# Mutations in a minibinder against a Methylobacterium protein

The target is a Methylobacterium protein of unassigned function.

Target sequence: MGRAWCVAGAAAAMVLVGSRACAEDAFEGRYLQNRPCRGDRTDPPSLRVTITPQQITYAGGTCAIKTRRGEGSRLIFGVACRFRSGITMGSDIVFTRQRGGVWHMIQGDGDFEADIYRCPD

Starting binder sequence: MTKEEAKEKIERKLESLKEEIDELERNNKDVEAKEIAKNAKRLVAEIERHIKKPDFDPDDDYVRMLFFQVMELLKMGR

A model of the two together, with the target as the first chain:
Amino acid sequence: MGRAWCVAGAAAAMVLVGSRACAEDAFEGRYLQNRPCRGDRTDPPSLRVTITPQQITYAGGTCAIKTRRGEGSRLIFGVACRFRSGITMGSDIVFTRQRGGVWHMIQGDGDFEADIYRCPD
Amino acid sequence: MTKEEAKEKIERKLESLKEEIDELERNNKDVEAKEIAKNAKRLVAEIERHIKKPDFDPDDDYVRMLFFQVMELLKMGR
């Protein structure tokens, strides 16, 4: 799933030189909300977002990915979330690609919204 | 926006959600709606505890996720 987006960028030239570099461009990874990610302990733990092929984890809860699709610059995930409060619910999370490894994240039709900044590996 | 302005905005939003919860309770005729209101009230109380702290950060993910949960619960109760 994340590999499709690796190919859409300037991948034609980079495929010739480093065909395995798609891991660096993969959507999965560590992110920080609303500010650039330093990738060290100075990043507030409460703003961390971790994305794997199976789930999206915030400080407040974990959302299991049930469905996914891509639509141009958008990634659309149907998720089932379990929060630290004990509440569970289904929702959609939409990520829209921005510049510089930033994604705009919207959940619940805007009830939760953040810009997420990719952390360095 | 100043920290005080951000806090006032959050307090206004919280009051609006309290009004929606009260409306749900007035209009509710089943067990599911009552359970939704009970859970929403619990989350509102948790939000209130957090926003009253002297070191409250308006950008805090935990509080924003609590607001998200209340809003989504209320959608389920409509």

All structures and binding outcomes here are computed predictions, untested by experiment.

## F68D

In the starting design, the first baseline, Phe68 of binder helix 3 lies against the target's Phe83, Met89, Gln107, Asp111 and Phe112. For binding to the target, F68D is predicted to be strongly unfavorable. No reliable bound arrangement emerges, probably because a small, charged side chain cannot replace a ring in a largely nonpolar pocket.

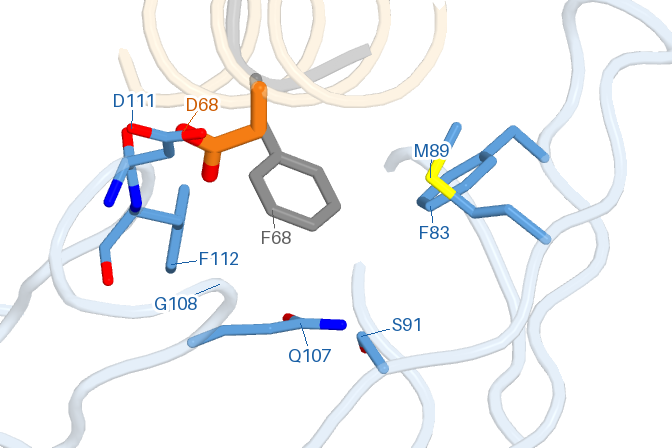
F68D overlaid on the baseline pose, with the old side chain gray, the new one orange, and target residues including Phe83, Met89 and Phe112 blue. These views use one predicted model apiece and draw its polar contacts as dashes; the text goes by what most predictions agree on, which may be fewer bonds.

## D60G

Asp60, in a binder loop, only grazes target Ser46. D60G seems neutral for predicted binding, and the baseline stands. Gly60 brushes target Ser46 and Leu47, while binder Asp61 gains packing against target Gln33 and Phe112. The Asp60 side chain appears dispensable.

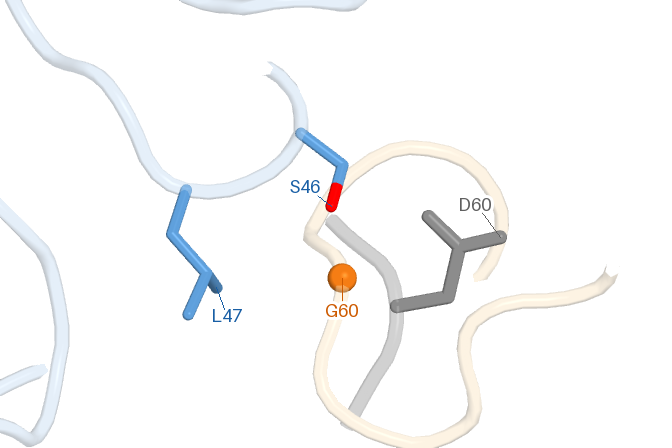
D60G beside target Ser46 and Leu47.

## F68V and K75T

Binder Phe68 fills the pocket, while Lys75, farther along helix 3, forms a salt bridge with target Asp111 and a hydrogen bond to the target's Gly108 backbone. Together, F68V and K75T are expected to strongly disfavor complex formation. The variant cannot be placed with confidence. Lost bulk and lost charge pairing may both contribute.

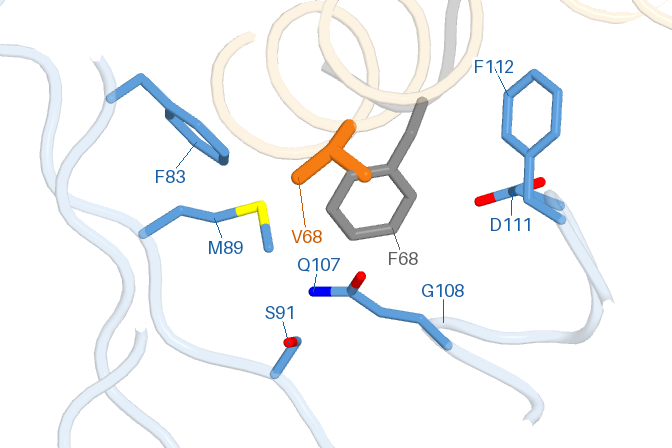
F68V among target Phe83, Met89, Asp111 and Phe112.

## R42M and M65R

Arg42 of binder helix 2 hydrogen-bonds to the backbone of target Ser85, and Met65 of helix 3 rests against target Tyr58, Gly60, Phe83 and Phe112. The R42M and M65R mutations reduce predicted affinity.

Met42 makes no lasting contact. Arg65 bonds to target Gln33 and still meets Tyr58 and Phe112, but binder Phe68 loses target Phe83 and Met89, and binder Gln69 loses its bond to target Ser85. The pair seems to unsettle the surrounding interface.

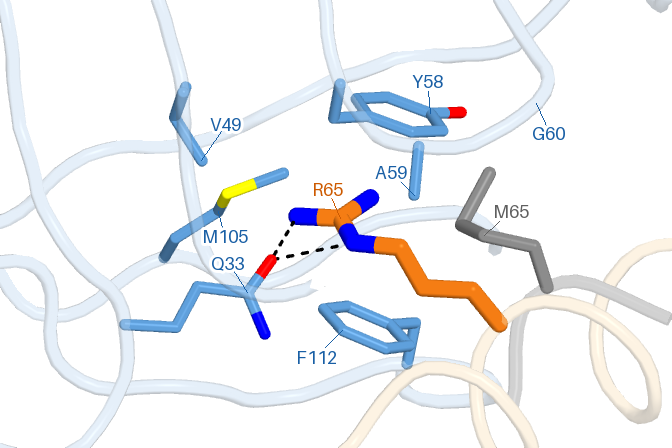
M65R near target Gln33, Tyr58 and Phe112.

## M71H

Met71 of binder helix 3 leans on target Asp111. Against this target, M71H is modelled as unfavorable. The binding geometry becomes uncertain. Perhaps a rigid, polar ring fits here less well than an aliphatic chain.

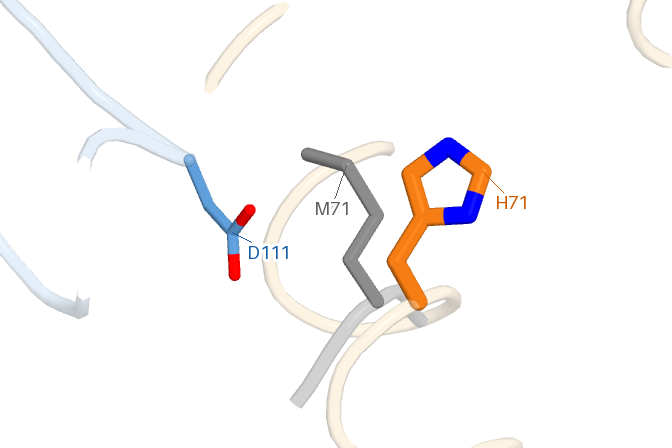
M71H beside target Asp111.

## L43A and E72M

Leu43 of binder helix 2 lightly touches target Ser85 and Ile87. Glu72 of helix 3 contacts target Met89, near the like charge of target Asp111. L43A with E72M seems to hurt predicted binding.

Ala43 just reaches Ile87, and Met72 meets target Met89 and Gly108. Any relief of repulsion may be outweighed by lost leucine packing, but the two effects cannot be separated.

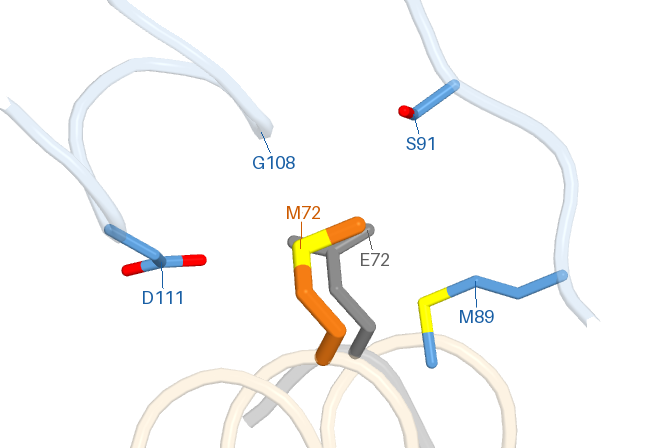
E72M near target Met89, Gly108 and Asp111.

## F68L and L73A

On binder helix 3, Phe68 occupies the pocket and Leu73 skims target Ile87. F68L with L73A is predicted to disfavor complex formation severely. No dependable complex results. Leucine is nonpolar but may lack the ring's reach and flat face, although L73A could share the blame.

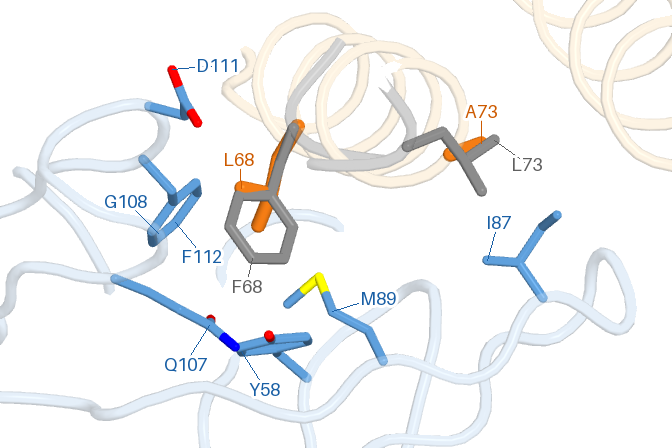
F68L and L73A with target Ile87, Met89 and Phe112.

## D30S and M71L

The binder's loop residue Asp30 has no persistent target contact, while Met71 touches target Asp111. The D30S and M71L mutations enhance predicted affinity, and this variant becomes the baseline.

Ser30 still makes no regular contact and Leu71 still meets Asp111, so the contacts do not explain the gain. Leucine may supply similar packing with less flexibility, or serine may suit the loop.

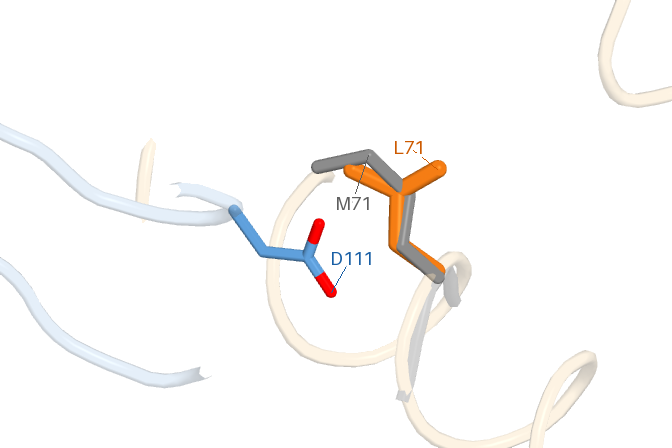
M71L beside target Asp111.

## H50L and D60S

His50 of binder helix 2 does not steadily engage the target, and Asp60 grazes target Ser46. H50L with D60S seems to help modelled binding, and both are carried forward.

The new side chains add no contacts. However, binder Asp61 gains packing against target Tyr58 and hydrogen bonds to the backbones of target Ser46 and Gly60, while binder Arg64 loses one to the backbone of target Glu113. The start of helix 3 may settle more closely, through either mutation or both.

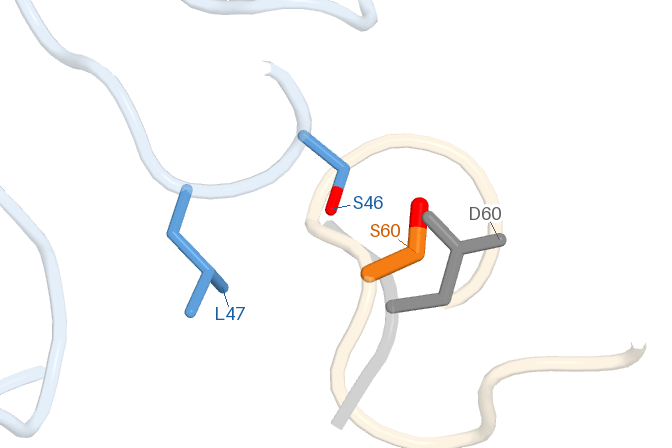
D60S near target Ser46 and Leu47.

## D61G

Asp61, early in binder helix 3, hydrogen-bonds to target Gln33 and the backbones of Ser46, Ala59 and Gly60. It also lies against target Tyr58, Ala59 and Phe112. D61G is expected to favor complex formation and joins the baseline.

Gly61 keeps only a backbone hydrogen bond to Ser46, but binder Tyr62 now meets target Ala59, and binder Leu73 settles onto target Ile87. Burying a carboxylate means stripping away its water, and the aspartate's hydrogen bonds may not repay that cost.

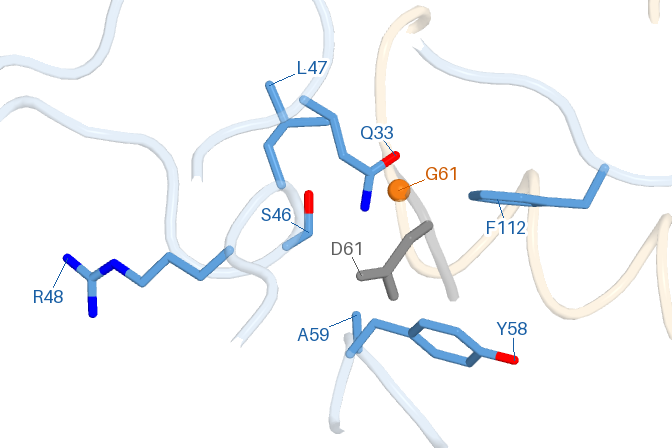
D61G among target Gln33, Ser46, Tyr58 and Ala59.

## R64M

Arg64 of binder helix 3 hydrogen-bonds to target Gln33 and lies along target Phe112. The R64M mutation is roughly neutral for predicted affinity and is not kept. Met64 holds no consistent contact, which suggests that the arginine's interactions bring little net benefit.

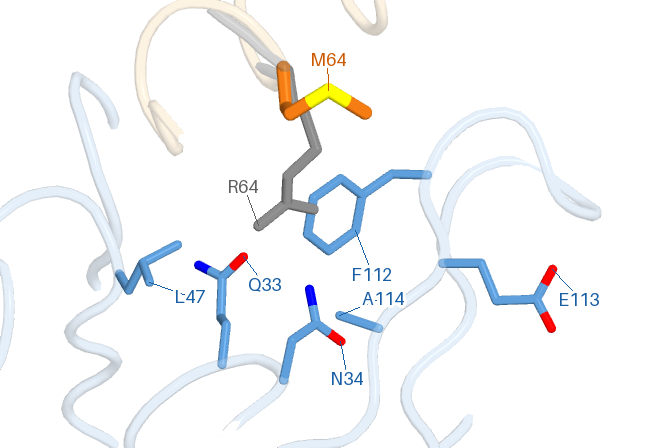
R64M near target Gln33, Phe112 and Glu113.

## M65Y

In the current baseline, binder Met65 nestles among target Tyr58, Phe83 and Phe112. The prediction for M65Y with the target is unfavorable.

Tyr65 bonds to target Gln33 and contacts Tyr58, Ala59, Gly60 and Phe112, while binder Leu43 loses target Ile87. Like arginine, tyrosine gives up Phe83, suggesting that a slender, nonpolar chain better suits this aromatic cluster.

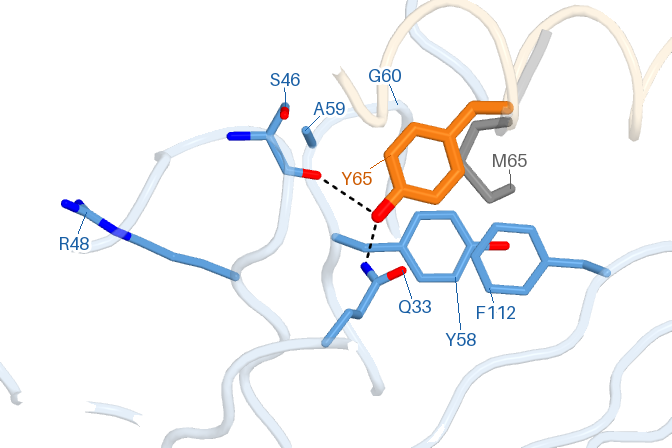
M65Y among target Gln33, Tyr58 and Phe112.

## M65Y and L73F

Binder Met65 sits in the aromatic cluster, and Leu73 rests on target Ile87. M65Y with L73F is predicted to strongly disfavor complex formation.

Tyr65 repeats its contacts and Phe73 retains Ile87, but binder Tyr62 loses target Gly60 and binder Glu72 loses packing against target Asp111. The decline exceeds that of M65Y alone, so extra bulk at position 73 probably adds a penalty in this setting.

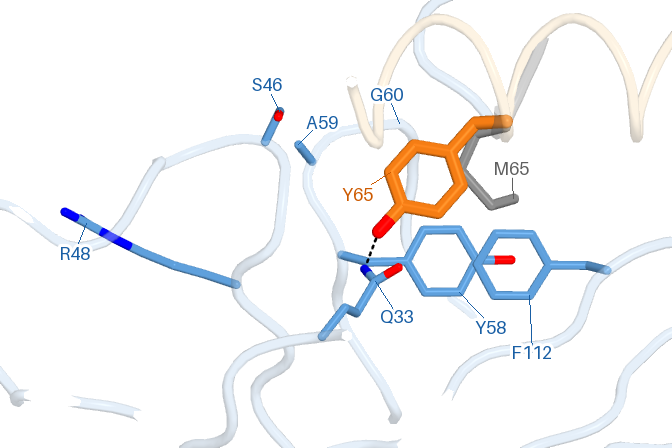
M65Y in the double variant, near target Gln33, Tyr58 and Phe112.

## E72Q

Binder Glu72 touches target Met89 and Asp111, placing two negative charges close together. E72Q seems to leave predicted binding about unchanged, so Glu72 stays.

Gln72 retains Met89 and hydrogen-bonds to target Asp111 and the Gly108 backbone, while binder Leu43 loses target Ile87. These changes may cancel, or the original repulsion may be mild.

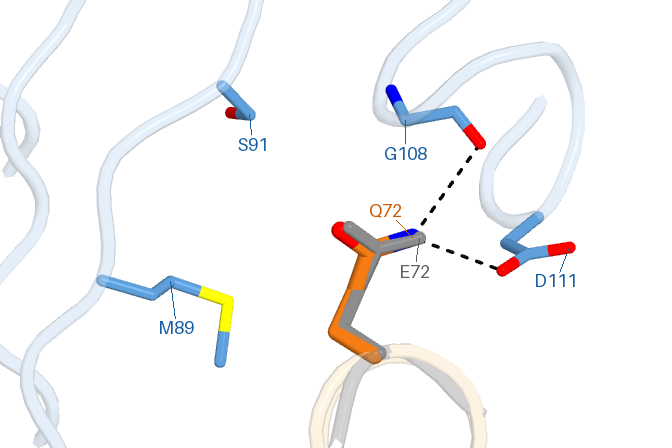
E72Q near target Met89, Gly108 and Asp111.

## R42L

Binder Arg42 donates a hydrogen bond to the backbone of target Ser85. R42L is expected to disfavor complex formation. Leu42 finds no stable partner, and binder Asn39 loses target Ile87. Methionine also loses the bond, so arginine probably helps tether helix 2.

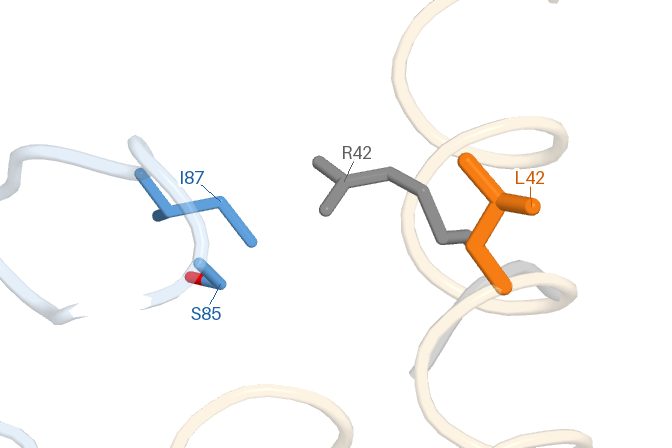
R42L beside target Ser85 and Ile87.

## Y62L

Tyr62 of binder helix 3 spans target Ala59, Gly60 and Arg84. The Y62L mutation reduces predicted affinity. Leu62 only brushes target Ser46 and Gly60, and binder Glu72 loses packing against target Asp111. Leucine appears too short to bridge the two target loops.

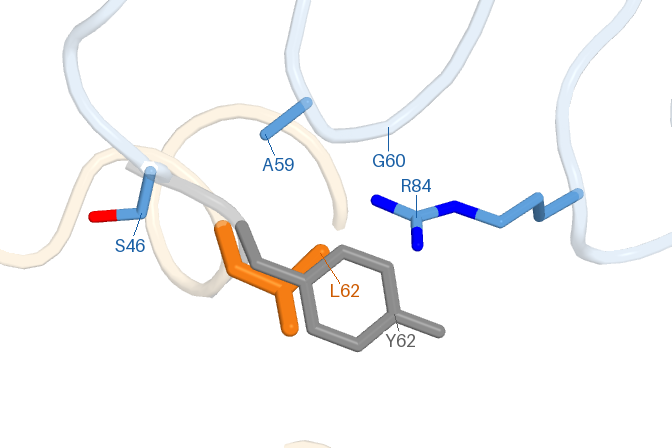
Y62L near target Ala59, Gly60 and Arg84.

## D30S, H50L, D60S, D61G and M71L together

The best variant carries these five mutations. It has a confidently predicted interface and ranks far above the starting design.

Final binder sequence: MTKEEAKEKIERKLESLKEEIDELERNNKSVEAKEIAKNAKRLVAEIERLIKKPDFDPDSGYVRMLFFQVLELLKMGR

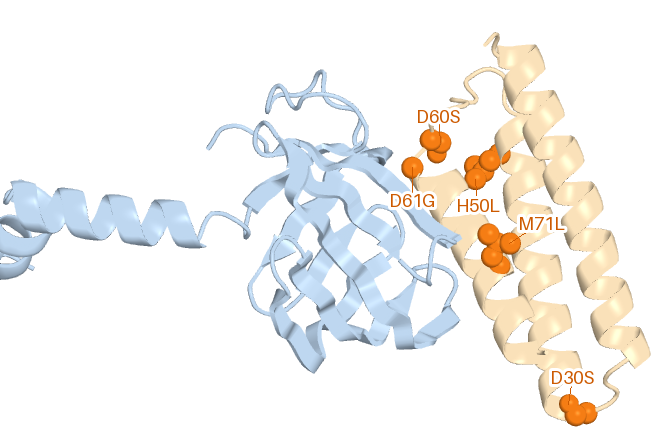
The final complex, with the target pale blue, the binder pale orange and the mutated side chains as orange spheres.

## What the target wants from a binder

The predictions favor a nonpolar core on binder helix 3: an aromatic ring at position 68, among target Phe83, Met89 and Phe112, and a flexible methionine at 65. Every variant lacking Phe68 fares far worse, although only F68D isolates that position. Around the core, they favor Tyr62 across the target loops and Arg42 reaching the backbone of target Ser85.

Glycine is preferred to aspartate at binder position 61, despite making fewer contacts. Leucines at 43, 71 and 73 and the Lys75 salt bridge are reasonable to retain, though the evidence comes from paired mutations. Positions 60, 64 and 72 tolerate the single mutations tried.

The predictions argue against shrinking the binder's side chains at 62 or 68, placing large polar groups at 65, introducing histidine at 71, or making 42 nonpolar.